Interviewer: A charged arginine stands out among the many hydrophobic residues of this site. The target is a nuclear transport factor 2 family protein from a Betaproteobacteria bacterium, and the binder is a nanobody, numbered sequentially along its chain.

The target sequence: MPHSLADKQAINDLVSRYNMAMDHAQANDWADTFTGDGELNIDGKTIAKGRAALVAMVENAAKGTYRGRHWVCNALIDGEGDTARLRMYVLSFNIVEGITPRVMGEYDDKLVRVNSEWKFKQRNITFVAGKSGIVR

The starting nanobody: EVQLVESGGGLVQPGGSLRLSCTTSTSTDTIDNAGWYRQAPGKQRELVASILESGRTKYADSMKGRFTISRDNARNTVFLEMNNLTTEDTAVYYCNADVDVYNFGAFHYWGQGTQVTVSS

This is the structural model for those sequences.
């Protein structure tokens, strides 16, 4: 079954919830955007897998005072039925001294629909430019 | 877990010099804008020097000429070189920094502090 317009809108809403929760250090709301065994991979490395690891990652970072925002665009949704591939650009900003770009990255995600809700099964992030650590 | 780690404090005689270092506890997180602050017993914490990611520096007026803030971005480290120390410089010295936490963005942290004691 091809994805409906409602599916595409729900996927975009999922992305918004992910970024809003991250930017506001809402660890449980952020982890809820993933499946229970969901994983976050960056530049080919698994950074967190499973709810406990996902929650801990945001909670540990939030011991500092957060000073950033994520902006996403260029959503390209492929697949059908209860699975999807999502590709997007992300630009993050530091808001320490005004608004300055931090990093440009690309998402390549595996999504599943579970109980009528779309969730990240896997989010793969590649950092393509900026001052965030590119591991060499 | 992300932490700012200071080192280089200790006991020194008046007229002596010390070099403080500040880095992150992890290899994936990078220091952006940073500063050194100090707090003497019974006093409020005060700025000593700050340095932007660009390398631009700022010093408290009383510190000019004796203290130098610098950075080595390849080693993700910020330094405070302190020369011609006096007993008035005795304090706990704190690094604070915006840290680019891999996969999240910038968070502002304080280090635990390193003691500098200037006495005969």
């Amino acid at each position: 079954m091809p994805h409906s317009l409602a599916d595409k809108q729900a996927i975009n809403d999922l992305v918004s919830r992910y970024n809003m929760a991250m930017d506001h250090a809402q660890a449980n709301d952020w982890a809820d955007t993933f499946t229970g065994d969901g994983e976050l991979n960056i530049d080919g490395k698994t950074i967190a897998k499973g709810r406990a690891a996902l929650v801990a990652m945001v909670e540990n970072a939030a011991k500092g005072t957060y000073r950033g925002r994520h902006w996403v665009c260029n959503a390209l949704i492929d697949g059908e039925g209860d699975t999807a591939r999502l590709r997007m650009y992300v630009l993050s900003f530091n808001i320490v001294e005004g608004i300055t770009p931090r990093v440009m990255g690309e998402y390549d995600d595996k999504l599943v629909r579970v109980n009528s809700e779309w969730k990240f099964k896997q989010r793969n992030i590649t950092f393509v430019a900026g001052k965030s650590g590119i591991v060499r | 877990e992300v932490q700012l780690v200071e080192s280089g404090g200790g006991l020194v005689q008046p007229g002596g010099s010390l070099r403080l270092s500040c880095t992150t506890s992890t290899s994936t997180d990078t220091i952006d804008n940073a500063g050194w602050y100090r707090q003497a017993p019974g006093k409020q914490r005060e700025l000593v020097a700050s340095i932007l990611e660009s390398g631009r520096t700022k010093y408290a007026d009383s510190m000019k000429g004796r203290f130098t803030i610098s950075r080595d971005n390849a080693r993700n480290t910020v330094f405070l070189e302190m020369n011609n120390l006096t007993t008035e410089d005795t304090a706990v010295y704190y690094c604070n920094a915006d840290v680019d936490v891999y996969n999240f963005g910038a968070f502002h942290y304080w280090g635990q502090g390193t003691q500098v004691t200037v006495s005969s």

Designer: Every structure and outcome here is computed, and none is measured.

Interviewer: The first trial is Phe104→Asp, in the binder's CDR3 loop. What does the phenylalanine touch?

Designer: The starting design has no reliable placement on the target, so its contacts are unknown. The change is expected to hurt. The variant cannot be placed reliably either, though trading an aromatic ring for a charge may remove useful hydrophobic surface.

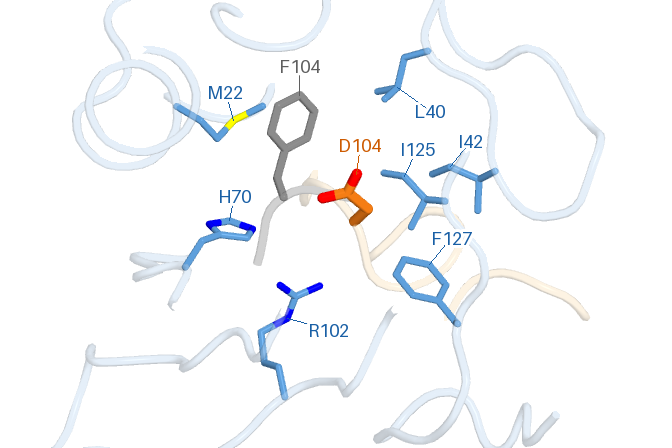
Phe104→Asp, with the old side chain gray, the new one orange, and target residues including Met22, Leu40 and Arg102 blue. These views use one predicted model apiece and draw its polar contacts as dashes; some don't hold up in repeat predictions, and the text doesn't count them.

Interviewer: What about Phe107→His, further along CDR3?

Designer: Computed binding goes down. Histidine keeps a ring and is more polar, but without a dependable pose, contacts cannot explain the loss.

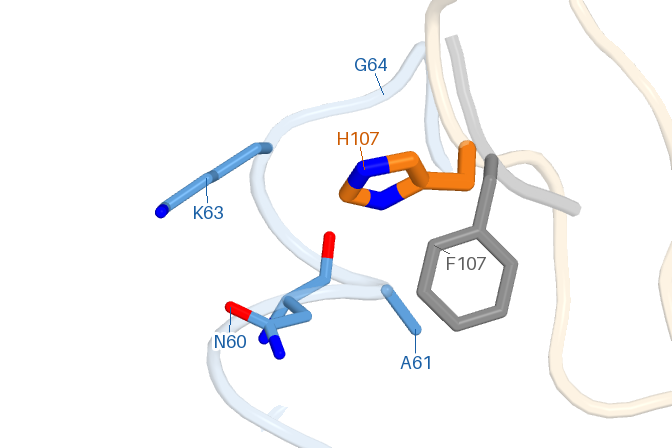
Phe107→His in overlay, with target Asn60, Ala61, Lys63 and Gly64.

Interviewer: And Phe104→Thr?

Designer: That is a predicted loss, with the pose still uncertain. Threonine is neutral, which suggests that charge alone does not account for the aspartate result.

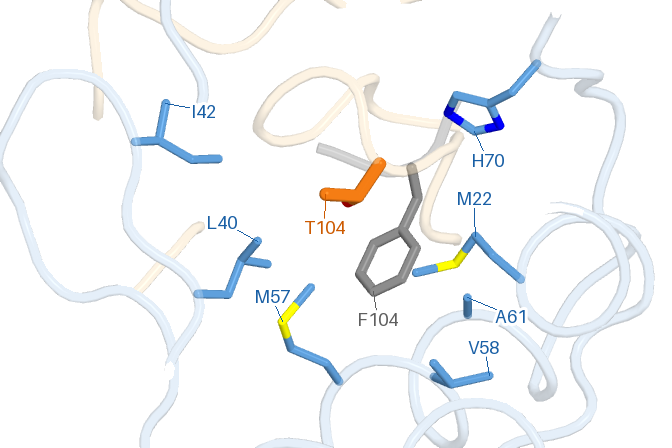
Phe104→Thr, with target Met22, Leu40, Ile42 and Met57.

Interviewer: How does the CDR3 pair Asp98→Leu/Gly105→Gln fare?

Designer: Predicted binding is weaker. One change removes a charge and the other restricts a flexible backbone, but their effects cannot be separated, and no clear pose emerges.

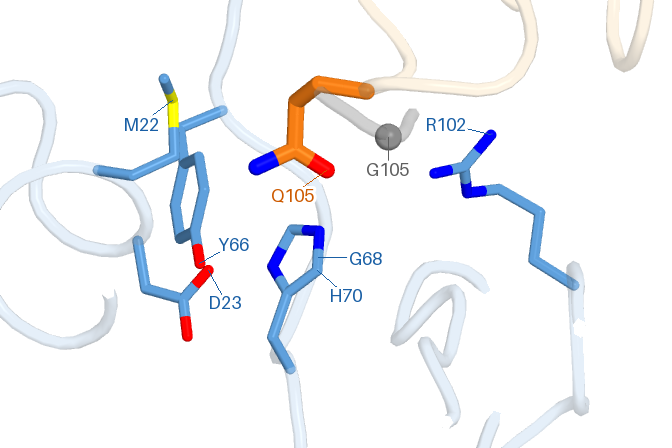
Gly105→Gln, with target Met22, Tyr66, His70 and Arg102.

Interviewer: What does Ala106→Asn do in the same loop?

Designer: Computed binding is about the same. The larger, polar side chain leaves the placement unresolved, and the starting design remains the current lead.

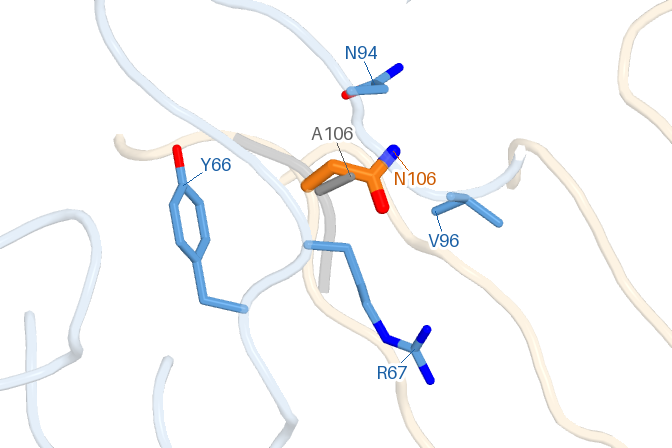
Ala106→Asn, with target Tyr66, Arg67, Asn94 and Val96.

Interviewer: And a positive charge, Phe104→Lys?

Designer: It is expected to hurt, again without a trustworthy pose. Acidic, neutral polar and basic replacements all fall short, so this position probably prefers a large hydrophobic group.

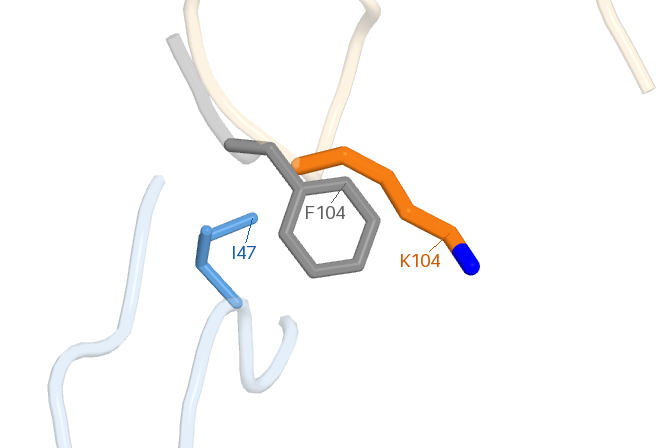
Phe104→Lys in overlay, with target Ile47.

Interviewer: What happens with Phe107→Ser?

Designer: This is expected to be a weaker binder. Its contacts are uncertain, but serine and histidine together hint that polarity suits position 107 poorly.

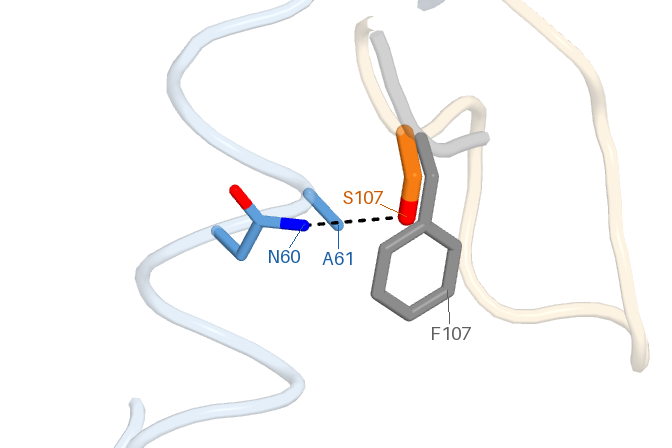
Phe107→Ser in overlay, with target Asn60 and Ala61.

Interviewer: And the neighbors together, Ala106→Pro/Phe107→Leu?

Designer: That is a large predicted gain, and both changes carry forward in the current lead. The binder now has a well-defined pose, with Pro106 against target Tyr66 and Leu107 against Ala61 on a target helix. Proline may stiffen the loop while leucine offers a better-fitting hydrophobic shape, but neither can take the credit alone.

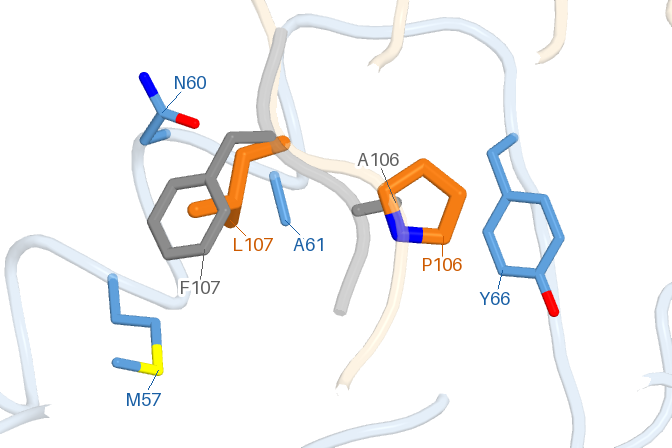
Ala106→Pro/Phe107→Leu in overlay, with target Met57, Asn60, Ala61 and Tyr66.

Interviewer: In CDR2, what about Arg56→His?

Designer: Arg56 lies against target Glu97 and forms a salt bridge with it. Predicted binding is essentially unchanged, so arginine stays. Histidine only grazes Glu97, while binder Glu53 gains a salt bridge to target Lys131. Either the new bridge compensates or the old one contributes little.

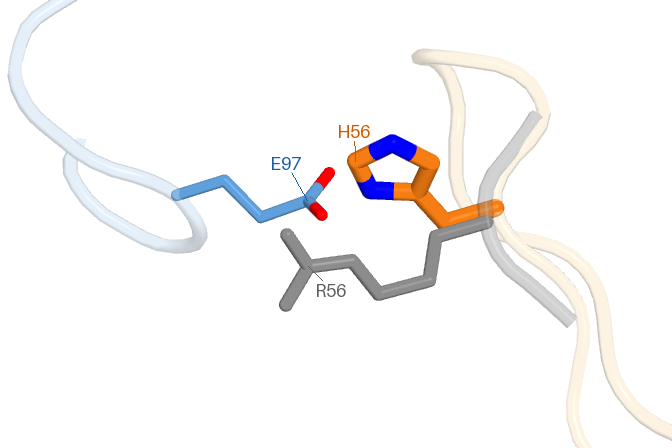
Arg56→His, with target Glu97.

Interviewer: And Leu52→Gly, also in CDR2?

Designer: Leu52 rests on Val96 and Glu97 in a target loop. Computed binding goes down sharply. Glycine loses Val96 and hardly reaches Glu97. Binder Glu53 gains a hydrogen bond to target Asn94 and a salt bridge to Lys131, but these apparently cannot offset the lost packing or a looser backbone.

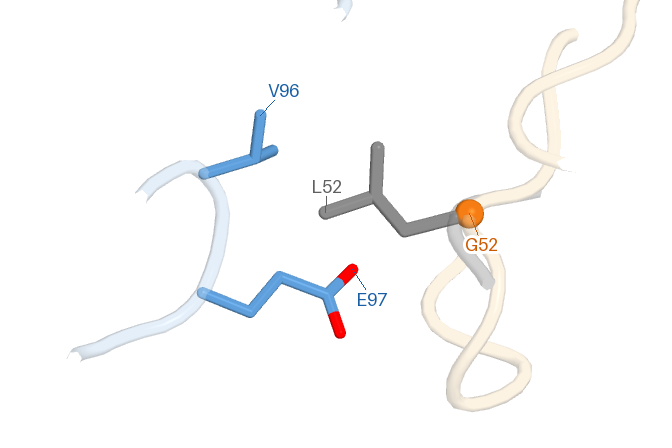
Leu52→Gly, with target Val96 and Glu97.

Interviewer: What do the old residues touch in Asp98→Arg/Phe104→Met?

Designer: Asp98 sits against the target loop from Gly64 to Tyr66, hydrogen bonding to Thr65 and to the loop's backbone. Phe104 nestles among target Met22, Leu40, Ile42, Met57 and Ile125, and its backbone hydrogen bonds to target Arg102, the site's distinctive arginine. The pair brings a large predicted loss, and the pose becomes uncertain. Arginine cannot accept hydrogen bonds as aspartate does, and methionine may fill the pocket less well, so either could be responsible.

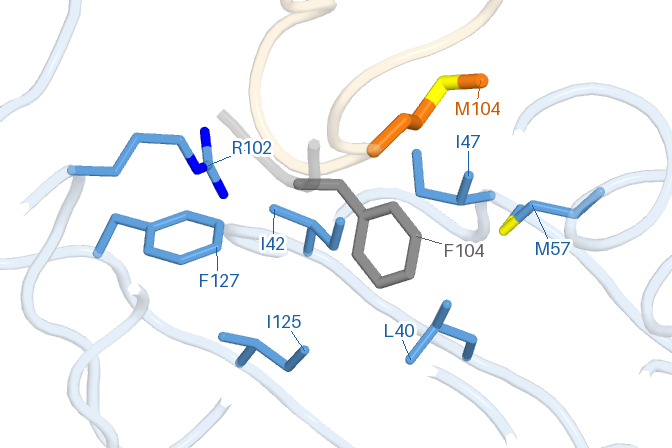
Phe104→Met in overlay, with target Leu40, Ile42, Met57 and Ile125.

Interviewer: How about Tyr102→Leu/Asn103→Gln, in CDR3?

Designer: Binder Tyr102 leans on target Ile42, Lys45 and Ile47. Binder Asn103 touches target Phe127 and makes a backbone hydrogen bond to target Arg102. Predicted binding is far weaker, with no dependable placement. Losing the broad ring or lengthening the amide side chain might disturb the loop's fit.

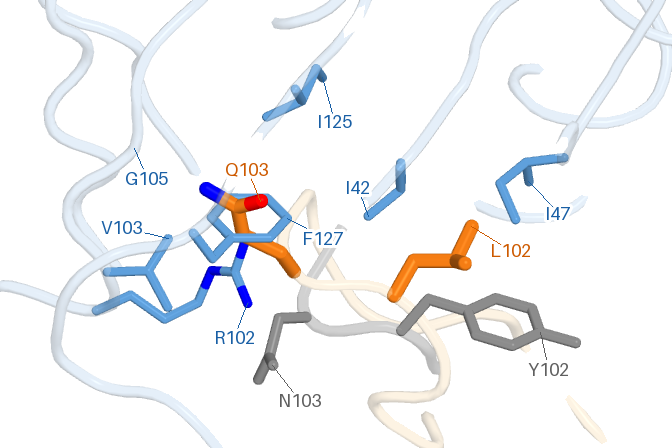
Tyr102→Leu/Asn103→Gln in overlay, with target Ile42, Ile47, Arg102 and Phe127.

Interviewer: Over in CDR1, what does Asp32→Tyr do?

Designer: Asp32 only brushes target Tyr66 and Asn94. The change is expected to help, and it joins the current lead. Tyrosine lies against target Tyr66 and Arg102, probably because its ring spans a gap that aspartate leaves open. Elsewhere, binder Glu53 bonds with target Asn94 and Lys131, and binder Phe104 reaches target Trp30.

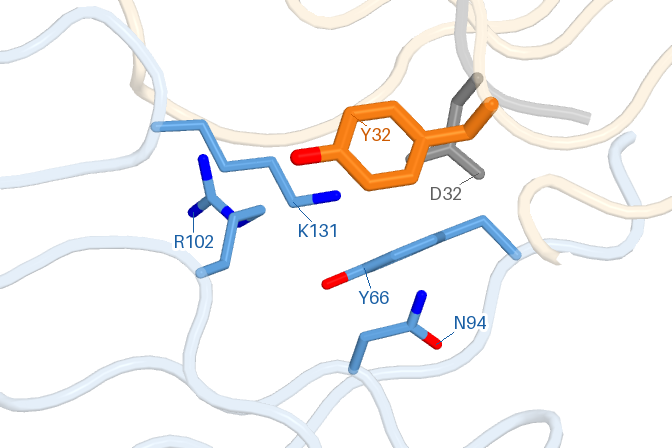
Asp32→Tyr, with target Tyr66, Asn94, Arg102 and Lys131.

Interviewer: And Leu52→Arg, replacing the leucine on target Val96 and Glu97?

Designer: Computed binding goes down. Arginine still touches both, and binder Asn103 gains a hydrogen bond to target Ser132, so the contacts do not explain the loss. Taken with glycine, it suggests that position 52 needs nonpolar bulk.

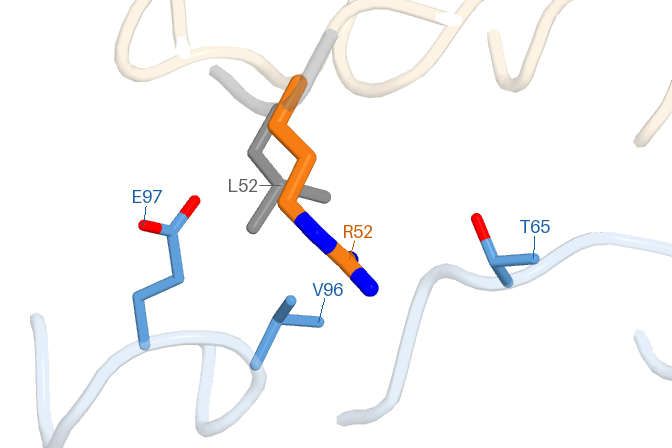
Leu52→Arg, with target Thr65, Val96 and Glu97.

Interviewer: What about Glu53→Arg/Leu107→Tyr?

Designer: Glu53 has its hydrogen bond to target Asn94 and its salt bridge to Lys131, while Leu107 meets target Ala61. This is expected to be a much weaker binder, and its pose is unresolved. Arginine could repel the lysine, or tyrosine could crowd the helix, but the trial isolates neither.

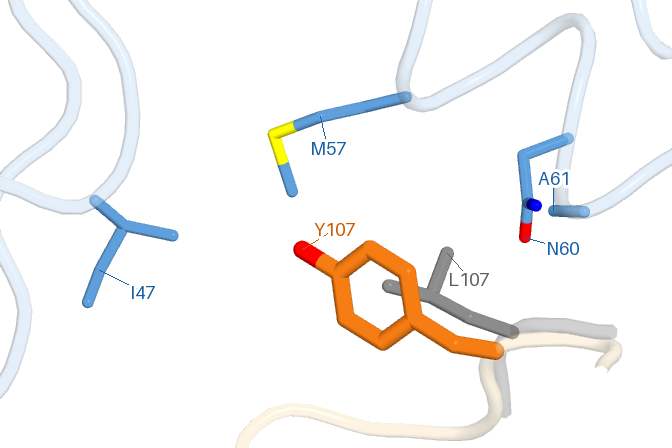
Leu107→Tyr in overlay, with target Ile47, Met57, Asn60 and Ala61.

Interviewer: And Asn103→Ser/His108→Asn, both in CDR3?

Designer: Asn103 contacts target Phe127 and Arg102. His108 rests against target Lys63 and Gly64, with a backbone hydrogen bond to target Asn60. The result is a predicted loss. The smaller replacements keep all those contacts, so the cause is unclear.

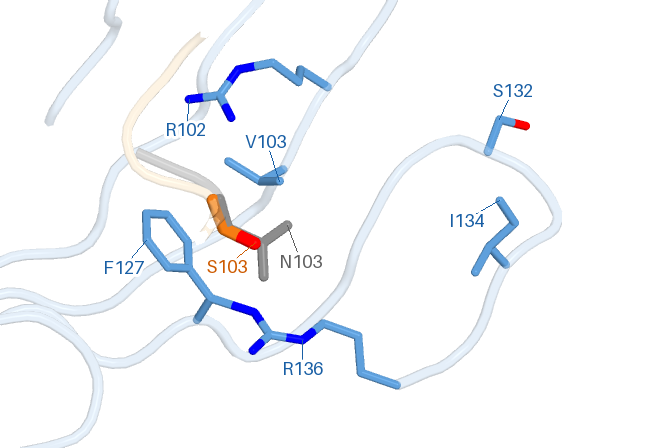
Asn103→Ser, with target Arg102, Val103 and Phe127.

Interviewer: What happens with Asp100→Trp in that loop?

Designer: Asp100 forms a salt bridge with target Arg102. The change is expected to hurt badly. Tryptophan touches target Tyr66, Arg102, Val103 and Ser132, but the pose shifts. Binder Glu53 trades target Asn94 for Arg102, binder Asp98 loses its packing with target Tyr66, and binder Tyr102 leaves target Ile47. The new contacts apparently cannot repay the lost charge pair and the displacement.

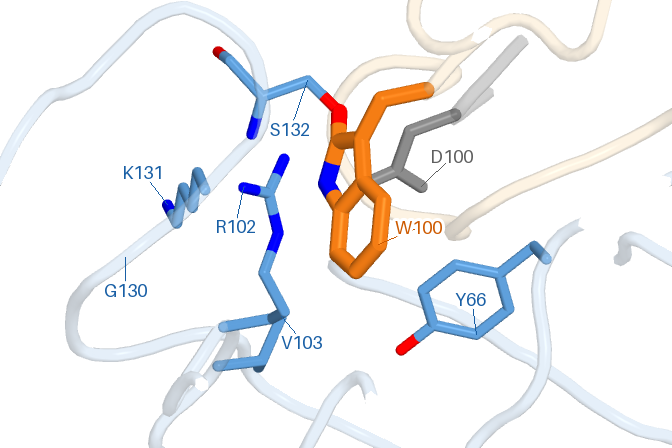
Asp100→Trp, with target Tyr66, Arg102, Val103 and Ser132.

Interviewer: And Gly105→Leu?

Designer: Gly105 makes only glancing contact with target Arg102. Predicted binding is stronger, and this becomes the current lead. Leucine settles against Val58 and Ala61 on the target helix, and binder Phe104 gains contact with target Phe127. The likely benefit is covering an unused hydrophobic patch. The earlier glutamine here is more polar and comes with another change, so it offers no clean comparison.

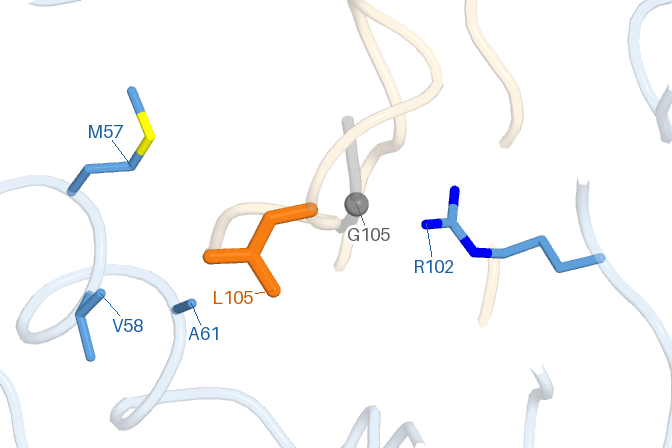
Gly105→Leu, with target Met57, Val58, Ala61 and Arg102.

Interviewer: Which design is best overall?

Designer: It carries Asp32→Tyr/Gly105→Leu/Ala106→Pro/Phe107→Leu. It is expected to be a far stronger binder than the start, and its interface is modelled with confidence.

Its sequence: EVQLVESGGGLVQPGGSLRLSCTTSTSTDTIYNAGWYRQAPGKQRELVASILESGRTKYADSMKGRFTISRDNARNTVFLEMNNLTTEDTAVYYCNADVDVYNFLPLHYWGQGTQVTVSS

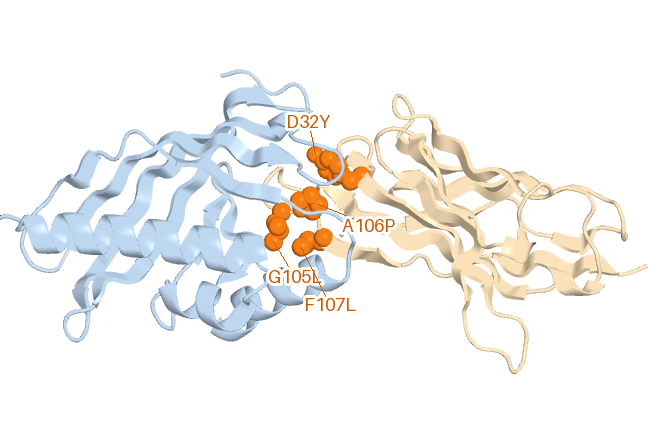
The final complex, with the target pale blue, the binder pale orange, and side chains that differ from the start as orange spheres.

Interviewer: So what does this target want from a binder?

Designer: The predictions favor a hydrophobic stretch of CDR3, with Phe104 in the pocket around target Met22, Trp30 and Leu40, leucines at 105 and 107 along the helix, and Pro106 against target Tyr66. They also favor an aromatic ring at binder position 32, beside target Tyr66 and Arg102, and nonpolar bulk at 52, over target Val96.

Around that core, the modelled interface uses acidic side chains: binder Asp100 for target Arg102, Asp98 for the target's Thr65 loop, and Glu53 for target Asn94 and Lys131. Support for keeping binder Asp98, Glu53, Tyr102, Asn103 and His108 is less direct, because each is changed only in a pair, while position 56 tolerates histidine.

The predictions argue against polar or charged residues at 104, serine or histidine at 107, glycine or arginine at 52, and a bulky ring in place of the aspartate that pairs with the target's arginine.